Q: The target is a mannose-6-phosphate isomerase type II C-terminal domain-containing protein from Opitutaceae, possibly one domain of a longer chain.
Target sequence: MSIHQHPTKVPLAPPAPHVWGELASEHQTAGAVRFVLSDRVVSFPIGELKRWEHIAGNPERLVITAGQEIVTVEGQELSIVRSALDESRLIELRQHERKPATRNGPMVRRIMIESR
The binder is an antibody Fv, heavy chain first, then light chain.
Starting design: VH: EVQLVESGAEVKKPGASVKVSCKASGYTFTQPNIHWVRQAPGQRLEWMGWINPDVRYTKYSQKFQDRVTITRDTSASTAYMELSSLRSEDTAIYYCARLLALVLPDGRIDTTNAMAYWGQGTLVTVSS VL: QSALTQPASVSGSPGQSITISCTGTSSDIGDYDFVSWFQQHPGKAPKLMLYDVSKRPSGVSSRFSGSKSGNTASLTISGLQAEDEADYYCSSLADGNKIVFGGGTKLTVL

Modelled complex:
Amino acid sequence: MSIHQHPTKVPLAPPAPHVWGELASEHQTAGAVRFVLSDRVVSFPIGELKRWEHIAGNPERLVITAGQEIVTVEGQELSIVRSALDESRLIELRQHERKPATRNGPMVRRIMIESR
Amino acid sequence: EVQLVESGAEVKKPGASVKVSCKASGYTFTQPNIHWVRQAPGQRLEWMGWINPDVRYTKYSQKFQDRVTITRDTSASTAYMELSSLRSEDTAIYYCARLLALVLPDGRIDTTNAMAYWGQGTLVTVSS
Amino acid sequence: QSALTQPASVSGSPGQSITISCTGTSSDIGDYDFVSWFQQHPGKAPKLMLYDVSKRPSGVSSRFSGSKSGNTASLTISGLQAEDEADYYCSSLADGNKIVFGGGTKLTVL
């Protein structure tokens, strides 16, 4: 822990979240991860995320062991999401509406949560 | 106002490396991807790669992947492109470009794949 | 393929409409709706004119329009003006979230 008080410029407001989700700032960590599905929102404390596996393909898959459940994310550009998980900075991941995508960044087509 | 300001022109010998900087201002640096694109004299635009500054994830053109490294320094709001093992055919103007980001009514960012903001270009001349 | 195909040059008279084509494959234009068009005057950086096939950024004239059919995207400039004389490049997102550019088209206004 630095004993030097953070005397830098007054911090600006947190970065605006993306349409696909939200990351903690580079020097902060998330306490929980919120998954926004089409019909529900499910949060897991970060300590319940045991492992995650990024599987190449079209679509890509990111398979997350979360407590007693498996969260499967399908889409594209999921390496950004996996990197955020690696750094404990993923706050929110949102399933896309079925509309033409104009985004650069994760394209999250489907989030499924199933009991193990 | 979004601005991308690149470092000055460079003259290099074959076999050397060059590192071009791209300082961003007028927006939150970490959100939109930064691309690097070059243009040799009288030639077409050629994509080299991009970086997501928030998580340092990169993608490179197959042509350049063994010689190019794209990095960033968030505290300086600056992206970098380093090209190694320079050859005379690497003489070109090197551009950084940022994607167009749309702010939706709920405040969320919808980043497109469109390179809307460009640096002024950095001439790199490779000659013996 | 490493480049999208554009005609080397096109020309038109003031007030006419012209169309520039940009042809790729299923792995870029065919499978994706992420075609962009850029205008480049000599000595200048490229300027984004259209994105996502047909969308105009703020400040770009409605004289510029775009479309896509199969593996071919098109830029149409109506009401041609002298300042439209420039090089025009298309680009597309390709498989692997990589970008490919066209070879460029020189537009001459006669």
């Amino acid at each position: 822990m630095s004993i030097h008080q953070h005397p830098t410029k007054v911090p600006l407001a947190p970065p605006a979240p993306h349409v696909w989700g939200e990351l903690a700032s580079e020097h902060q960590t998330a306490g929980a991860v919120r998954f926004v599905l089409s019909d529900r929102v499910v949060s897991f404390p970060i300590g319940e995320l045991k492992r995650w596996e990024h599987i190449a393909g079209n679509p890509e898959r990111l398979v997350i062991t979360a407590g007693q459940e498996i969260v499967t994310v399908e889409g594209q550009e999921l390496s950004i999401v996996r990197s955020a998980l690696d750094e404990s900075r993923l706050i929110e991941l949102r399933q896309h509406e079925r509309k033409p995508a104009t985004r650069n960044g994760p394209m999250v087509r489907r989030i499924m949560i199933e009991s193990r | 106002e979004v601005q991308l300001v690149e470092s000055g022109a460079e003259v290099k010998k074959p076999g050397a490396s060059v590192k071009v900087s791209c300082k961003a201002s007028g927006y939150t640096f970490t959100q939109p991807n930064i691309h690097w694109v070059r243009q040799a004299p009288g030639q077409r635009l050629e994509w080299m790669g991009w970086i997501n500054p928030d998580v340092r994830y990169t993608k490179y053109s197959q042509k350049f992947q063994d010689r190019v490294t794209i990095t960033r320094d968030t505290s300086a709001s600056t992206a970098y492109m380093e090209l190694s093992s320079l050859r005379s055919e690497d003489t070109a103007i090197y551009y950084c470009a940022r994607l167009l980001a749309l702010v939706l009514p709920d405040g969320r960012i919808d980043t497109t794949n469109a390179m809307a903001y460009w640096g002024q270009g950095t001439l790199v001349t490779v000659s013996s | 393929q490493s480049a999208l195909t554009q005609p080397a040059s096109v020309s038109g008279s003031p007030g006419q409409s012209i169309t520039i084509s940009c042809t790729g494959t299923s792995s870029d234009i065919g499978d994706y709706d992420f075609v962009s068009w850029f205008q480049q005057h000599p000595g200048k950086a490229p300027k984004l004119m259209l994105y996502d096939v047909s969308k105009r950024p703020s400040g770009v004239s409605s004289r510029f329009s775009g479309s896509k059919s199969g593996n071919t995207a098109s830029l149409t400039i109506s009401g041609l003006q002298a300042e439209d004389e420039a090089d025009y490049y298309c680009s597309s997102l390709a498989d692997g979230n990589k970008i490919v550019f066209g070879g460029g088209t020189k537009l001459t206004v006669l």
Where does it sit?

A: On a site built from the target's P15–V19 loop, the S79–E87 helix with nearby R89, strand residues such as L23 and E92, and the A101–N104 loop. The heavy chain supplies most contacts: R108 pairs with the target's E92, R56 with E26 and E87, and D54 with R89. From the light chain, F34 meets A101 and T102, and N97 meets E77. Numbering is sequential along each chain. Structures and binding outcomes alike are computer predictions here; none has been measured.

Q: Describe the change in predicted affinity resulting from heavy-chain V103->K (CDR-H3) + light-chain Y32->W (CDR-L1) + light-chain I99->W (CDR-L3).

A: Predicted affinity holds about steady, so the starting design stays the best design so far. None of the three original residues has a steady target contact. Of the replacements, only light-chain W32 finds one, against the target's R103. Heavy-chain K59 gains a salt bridge with E77, while heavy-chain N113 loses its hydrogen bond to N104; these changes may offset each other.

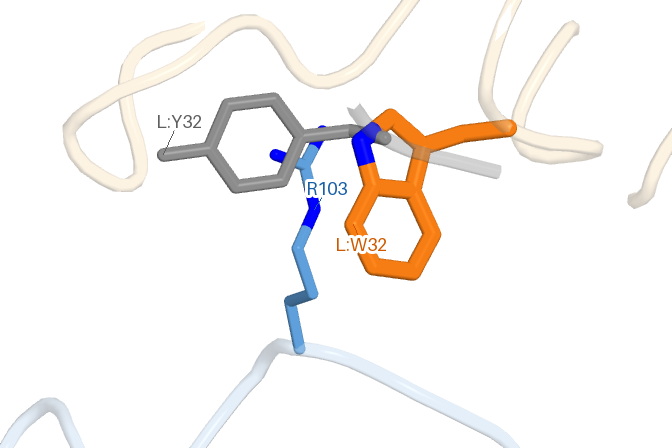
Light-chain Y32->W beside the target's R103, with the old side chain gray, the new one orange and the target blue. In every panel, a dashed line is a polar contact in that particular model; the text goes by what most predictions agree on, which may be fewer bonds.

Q: Would you keep the heavy-chain T28->S (CDR-H1) + D54->Q (CDR-H2) + T111->N (CDR-H3) variant or drop it?

A: Drop it; predicted binding suffers. S28 only grazes the target's P15, which T28 touches firmly. Q54 keeps D54's contact with L23 and backbone hydrogen bond to R89, and adds a hydrogen bond to H18, but the salt bridge with R89 goes. N111 gains contacts with T102 and N104. Losing the charge pair may contribute, though three substitutions share the result.

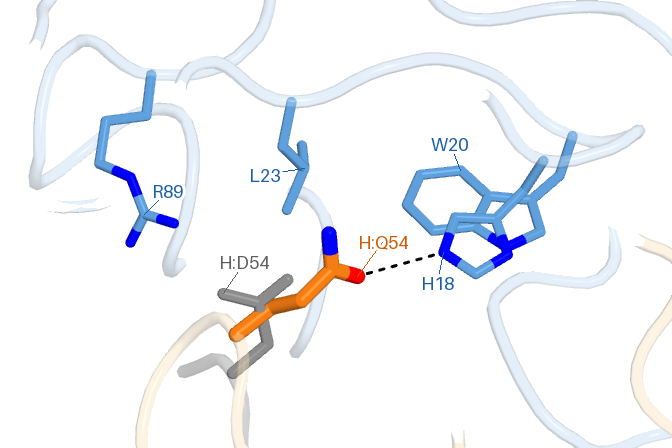
Heavy-chain D54->Q near the target's H18, W20, L23 and R89.

Q: How does the heavy-chain V103->K + light-chain Y32->W variant fare against the target compared with the best design so far?

A: It is predicted to fare about equally, so nothing is carried forward. K103 finds no steady partner, just like V103. W32 again gains a contact with the target's R103, and heavy-chain N113 again loses its hydrogen bond to N104. One contact gained for one lost may explain the tie.

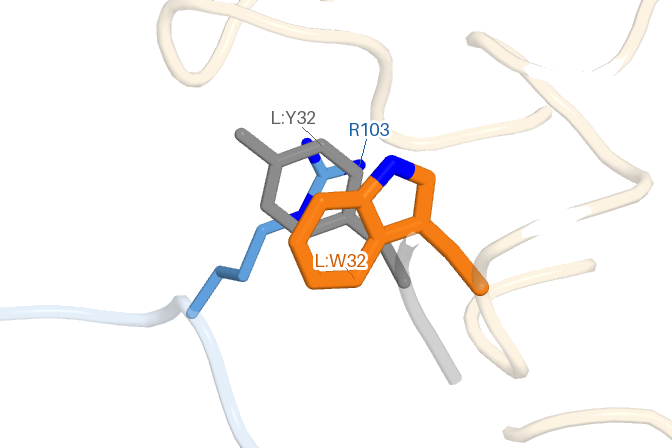
Light-chain Y32->W with the target's R103.

Q: True or false: relative to the best design so far, heavy-chain Q31->R (CDR-H1) + T111->I + N113->R (both CDR-H3) is predicted to favor binding to the target.

A: False; it is predicted to disfavor binding, by a large margin. Q31 starts with a hydrogen bond to the backbone of the target's A16 and a contact with H18, N113 bonds to N104, and T111 only brushes the 102–104 loop. The model finds no dependable placement for this variant, so its new contacts can't be read. Two added positive charges near the target's R103 loop may be unwelcome.

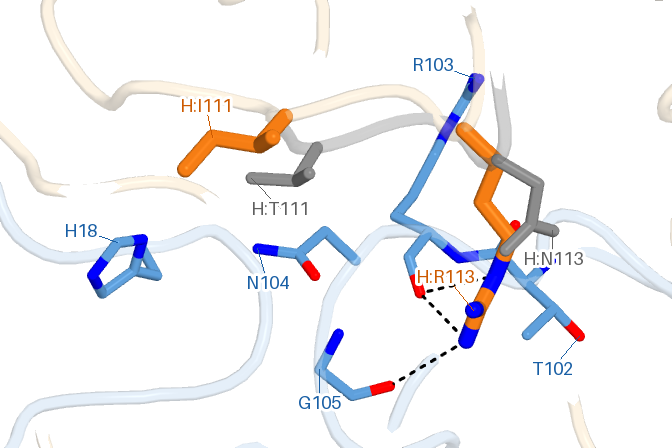
Heavy-chain N113->R and T111->I around the target's H18, T102, R103, N104 and G105.

Q: In the computational model, does heavy-chain V103->K + light-chain I99->W tighten or loosen the complex with the target?

A: Neither; predicted binding is about unchanged, and the best design so far stands. K103 remains without a steady contact. W99 now touches the target's N104, where I99 reaches nothing steadily, and heavy-chain K59 gains a salt bridge with E77. The contacts don't explain why these additions bring no predicted gain.

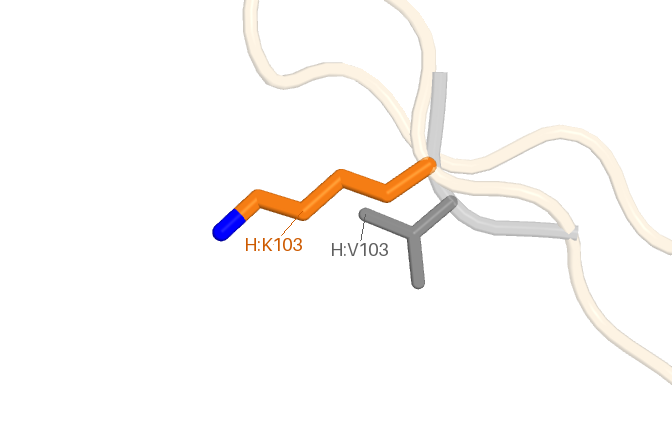
Heavy-chain V103->K, with no target residue close enough to be drawn.

Q: Does the heavy-chain V55->I (CDR-H2) + G107->S (CDR-H3) variant retain less predicted affinity for the target than the best design so far?

A: No, it is predicted to retain about the same, and the best design so far is unchanged. V55 touches the target's I80 and S83; I55 touches S83 and R89 instead. Position 107 grazes A16 and P17 either way, and heavy-chain N52 loses its contact with I80. Valine and isoleucine are both nonpolar and similar in size, which may be why little changes.

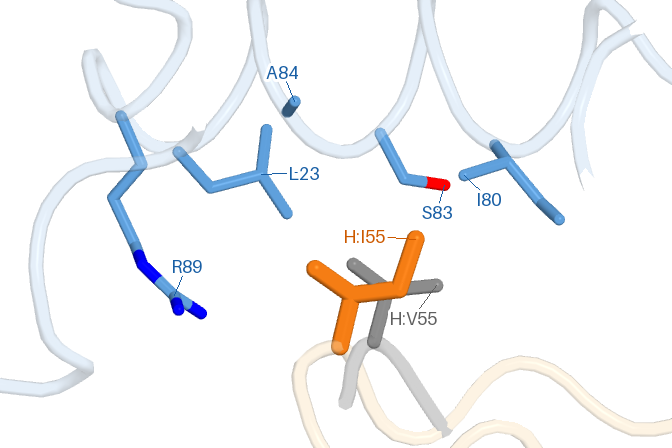
Heavy-chain V55->I near the target's L23, I80, S83, A84 and R89.

Q: Describe the change in predicted affinity resulting from heavy-chain D54->Q + I109->F (CDR-H3) + light-chain F34->L.

A: Predicted affinity holds about steady, so none of the three is carried forward. Q54 again loses the salt bridge with the target's R89 but keeps L23 and the backbone hydrogen bond. F109 keeps I109's backbone pairing with P17 and V19 and widens its contact from A16 to A16, P17 and H18. L34 moves from A101 and T102 to R103. The larger side chain at 109 may compensate for the lost charge pair.

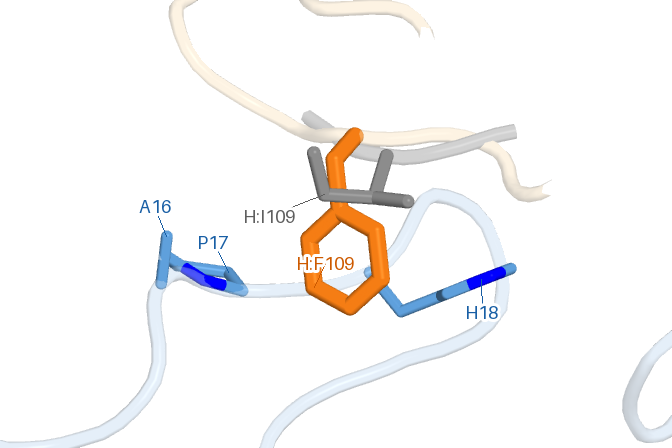
Heavy-chain I109->F against the target's A16, P17 and H18.

Q: Would you keep the heavy-chain P32->H (CDR-H1) + V103->K + light-chain Y32->W variant or drop it?

A: Keep it; predicted binding improves, and all three substitutions carry forward. The K103 and W32 pair alone came out about even, so P32->H appears to make the difference. Yet H32 has no steady target contact itself, so the contacts don't say how. Around it, heavy-chain Q31 gains P15, N33 gains N104 and K59 gains a salt bridge with E77. Light-chain W32 now rests against the target's K99.

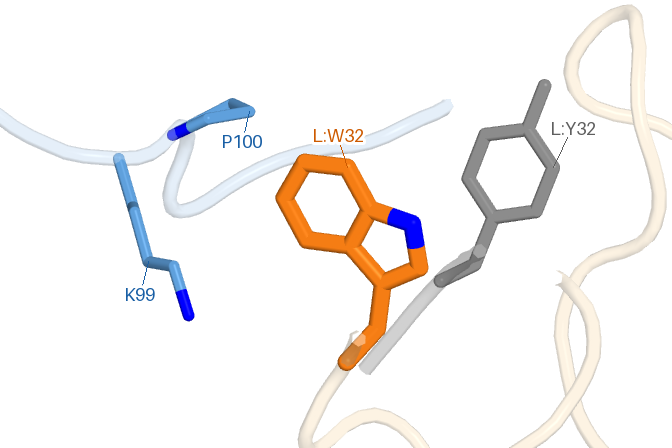
Light-chain Y32->W near the target's K99 and P100.

Q: How does the heavy-chain W50->F + N52->I variant (both CDR-H2) fare against the target compared with the best design so far?

A: It is predicted to fare far worse, so both are left behind. W50 touches the target's E77 and N52 touches I80. The model can't place this variant reliably, so there are no trustworthy new contacts to compare. Isoleucine does strip the polar group from position 52, which may matter, but the two substitutions can't be separated.

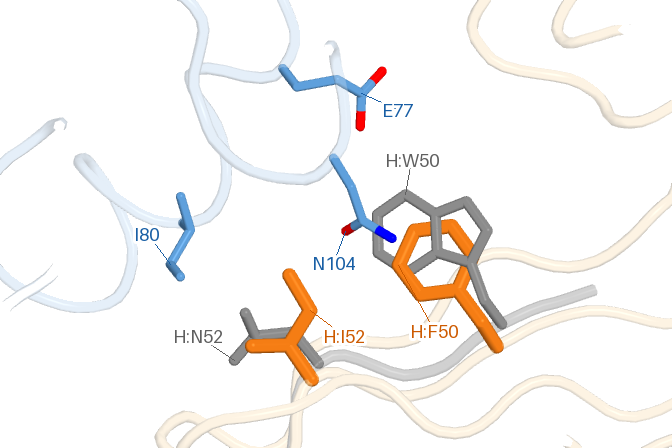
Heavy-chain N52->I and W50->F near the target's E77, I80 and N104.

Q: True or false: relative to the best design so far, light-chain F34->V + I99->W is predicted to favor binding to the target.

A: True; the predicted gain is plain, and both substitutions carry forward. F34 lies against the target's R103, and the smaller V34 barely reaches it. W99 takes up contact with R103 where I99 has none, and heavy-chain D110 gains a salt bridge with R98. The broad aromatic side chain at 99 may more than replace what position 34 gives up.

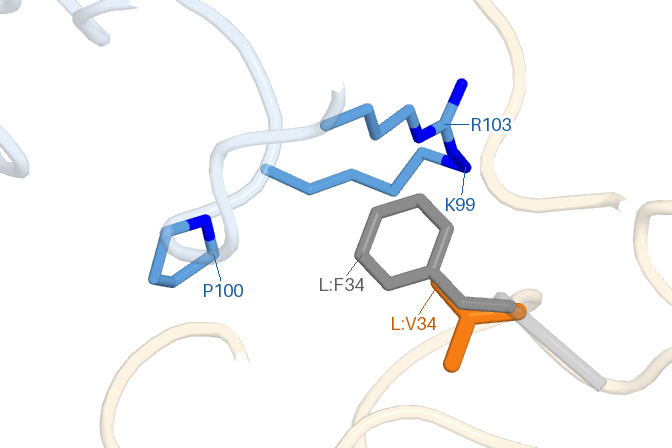
Light-chain F34->V near the target's K99, P100 and R103.

Q: In the computational model, does heavy-chain H32->A + T111->Y + light-chain L93->W (CDR-L3) tighten or loosen the complex with the target?

A: It is predicted to tighten the complex, and all three carry forward. Position 32 only grazes the target's N104 before and after. Y111 keeps T111's contact with N104 but loses its backbone hydrogen bond to R103. W93 keeps L93's contact with A101 and adds R103. Light-chain N97 also regains a hydrogen bond to E77. The larger aromatic surface may help, though no single substitution can be credited.

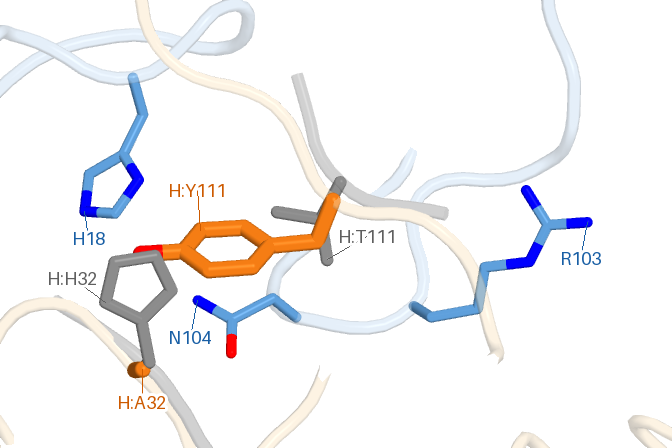
Heavy-chain T111->Y and H32->A near the target's H18, R103 and N104.

Q: Does the heavy-chain N52->I + R108->F (CDR-H3) variant retain less predicted affinity for the target than the best design so far?

A: Yes, it is predicted to retain far less, and neither is kept. R108 contacts the target's P17, H18, V19 and R94, hydrogen-bonds to the backbone of H18 and forms a salt bridge with E92. N52 only skims I80 and N104. No trustworthy pose emerges for the variant. Phenylalanine has no charge to offer E92, a likely part of the loss.

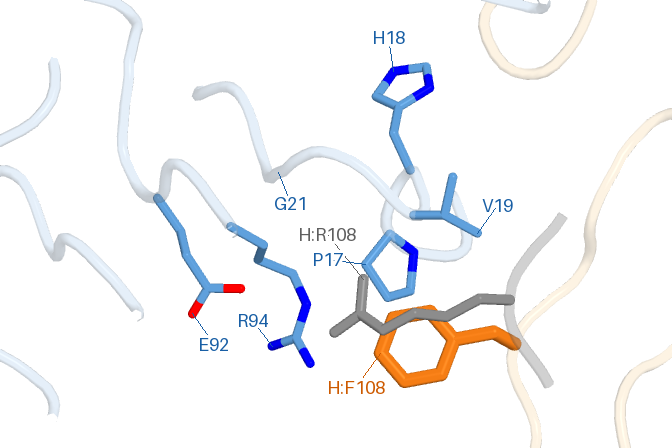
Heavy-chain R108->F among the target's P17, H18, V19, G21, E92 and R94.

Q: Describe the change in predicted affinity resulting from heavy-chain N52->V + Y57->Q (both CDR-H2).

A: Predicted affinity falls sharply, so the best design so far stays. V52 makes a fuller contact with the target's I80. Y57 hydrogen-bonds to E77 and touches E77, S79 and I80, whereas Q57 bonds to S83 and touches only I80 and S83. Heavy-chain V55, I109 and N113 also lose contacts with A84, H18 and R103 respectively. Losing tyrosine's aromatic ring may be part of the cause.

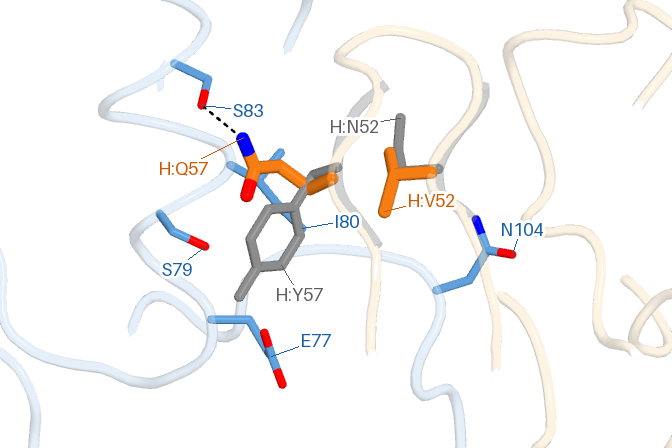
Heavy-chain Y57->Q and N52->V near the target's E77, S79, I80, S83 and N104.

Q: Would you keep the heavy-chain Y57->H + Y111->R variant or drop it?

A: Drop it; predicted binding suffers badly. Y57 holds the target's E77, S79 and I80, while Y111 lies against N104. With the substitutions, the modelled pose is too uncertain to show what replaces those contacts. Arginine at 111 puts a positive charge near the target's own R103, which may be unfavorable, but histidine at 57 could equally be to blame.

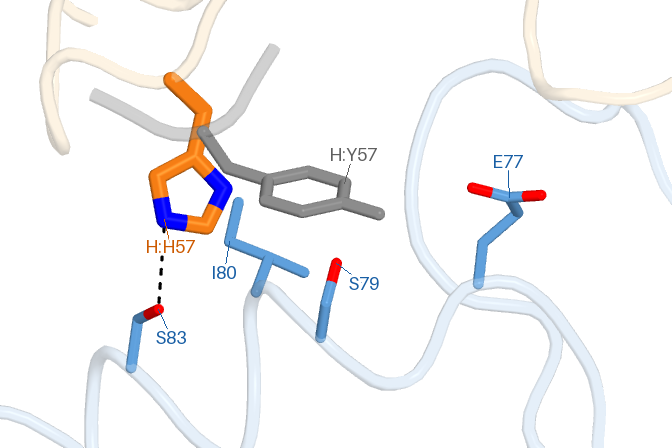
Heavy-chain Y57->H near the target's E77, S79, I80 and S83.

Q: How does the heavy-chain D54->M + light-chain N97->F variant fare against the target compared with the best design so far?

A: It is predicted to fare worse, and neither is carried forward. M54 keeps the contact with the target's L23 and the backbone hydrogen bond to R89, and adds W20, but loses the salt bridge with R89. F97 barely meets E77, to which N97 hydrogen-bonds. Heavy-chain N33 and N113 gain hydrogen bonds to the target's backbone, at R103 and A101. These may not make up for two nonpolar side chains replacing polar ones.

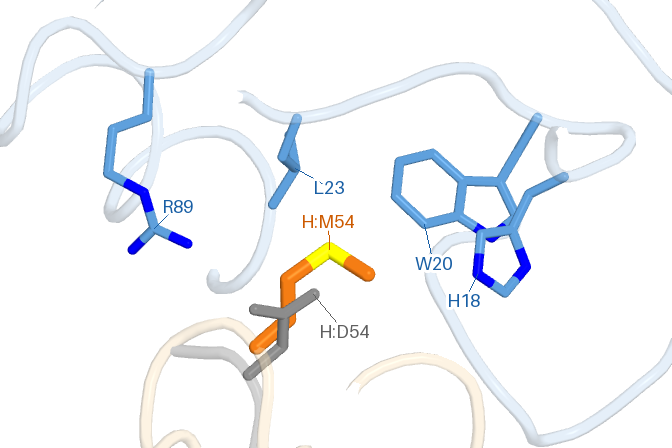
Heavy-chain D54->M near the target's H18, W20, L23 and R89.

Q: True or false: relative to the best design so far, heavy-chain R56->K (CDR-H2) + R108->A + Y111->L is predicted to favor binding to the target.

A: False; it is predicted to disfavor binding strongly. R56 forms salt bridges with the target's E26 and E87, R108 pairs with E92 and spans P17 to V19, and Y111 touches N104. The variant has no pose firm enough to interpret. K56 keeps its positive charge but A108 doesn't, so the lost partner for E92 may weigh heavily. The three remain unseparated.

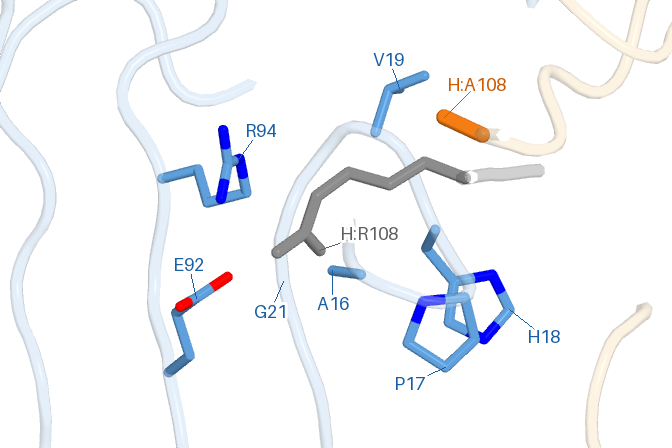
Heavy-chain R108->A among the target's A16, P17, H18, V19, G21, E92 and R94.

Q: In the computational model, does heavy-chain D54->E + I109->D + N113->R tighten or loosen the complex with the target?

A: It is predicted to loosen the complex, so the best design so far stands. E54 keeps the negative charge, L23 and the backbone hydrogen bond to R89, and gains a hydrogen bond to H18, but the salt bridge with R89 is gone. D109 keeps the backbone pairing with P17 and V19 but loses A16 and H18. R113 still touches the target's R103, now with like charges close together, a plausible but unisolated cause.

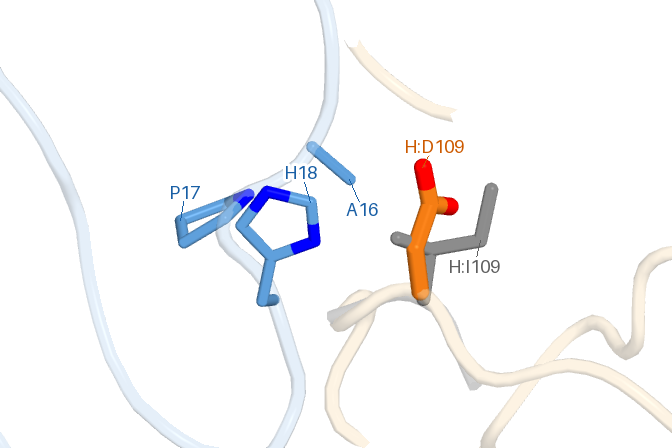
Heavy-chain I109->D near the target's A16, P17 and H18.

Q: Which design is best overall?

A: The one that took in heavy-chain H32->A + T111->Y + light-chain L93->W, predicted to bind far better than the start. Altogether it carries heavy-chain P32->A, V103->K and T111->Y, and light-chain Y32->W, F34->V, L93->W and I99->W.
Final design, heavy chain then light chain: VH: EVQLVESGAEVKKPGASVKVSCKASGYTFTQANIHWVRQAPGQRLEWMGWINPDVRYTKYSQKFQDRVTITRDTSASTAYMELSSLRSEDTAIYYCARLLALKLPDGRIDYTNAMAYWGQGTLVTVSS VL: QSALTQPASVSGSPGQSITISCTGTSSDIGDWDVVSWFQQHPGKAPKLMLYDVSKRPSGVSSRFSGSKSGNTASLTISGLQAEDEADYYCSSWADGNKWVFGGGTKLTVL

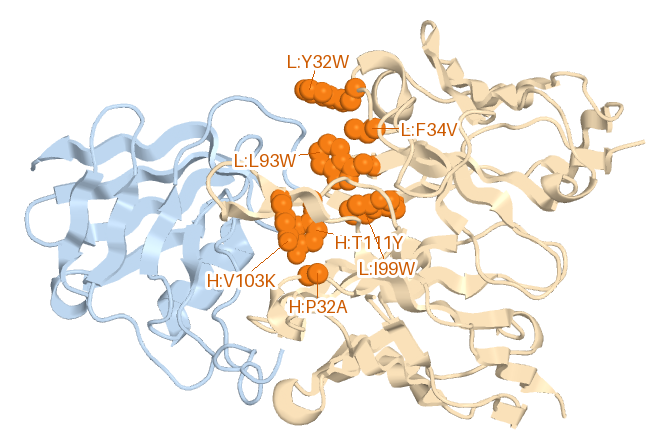
The whole final complex, target pale blue and binder pale orange, with side chains that differ from the start as orange spheres.

Q: What does this target want from a binder?

A: The predictions favor charge matched to charge. Heavy-chain R108 answers the target's E92, and R56 answers E26 and E87; every variant that changes either fares far worse, though always with other substitutions present. D54 pairs with R89, and replacing it usually accompanies a predicted loss, but glutamine there once came out even, so it looks helpful rather than essential.

In CDR-H2, the predictions favor keeping N52 and Y57. Isoleucine or valine at 52, and glutamine or histidine at 57, appear only in variants that fall far behind, again never alone. W50 is less certain, having been changed just once. Position 109 suits a nonpolar side chain: isoleucine and phenylalanine both hold up, while aspartate appears in a weaker variant.

Around the target's R103 and N104, broad aromatics look welcome: heavy-chain Y111 and light-chain W93 and W99 all arrive in improved variants. Their individual shares are unknown, and W99 brought no predicted gain in the starting background. Arginine at heavy-chain 31, 111 or 113 is best avoided, since each appears only in variants predicted to bind worse, perhaps because the target is already positive there. Heavy-chain position 32 is a reminder of what contacts can miss: replacing its proline appears to help, without a contact that explains it.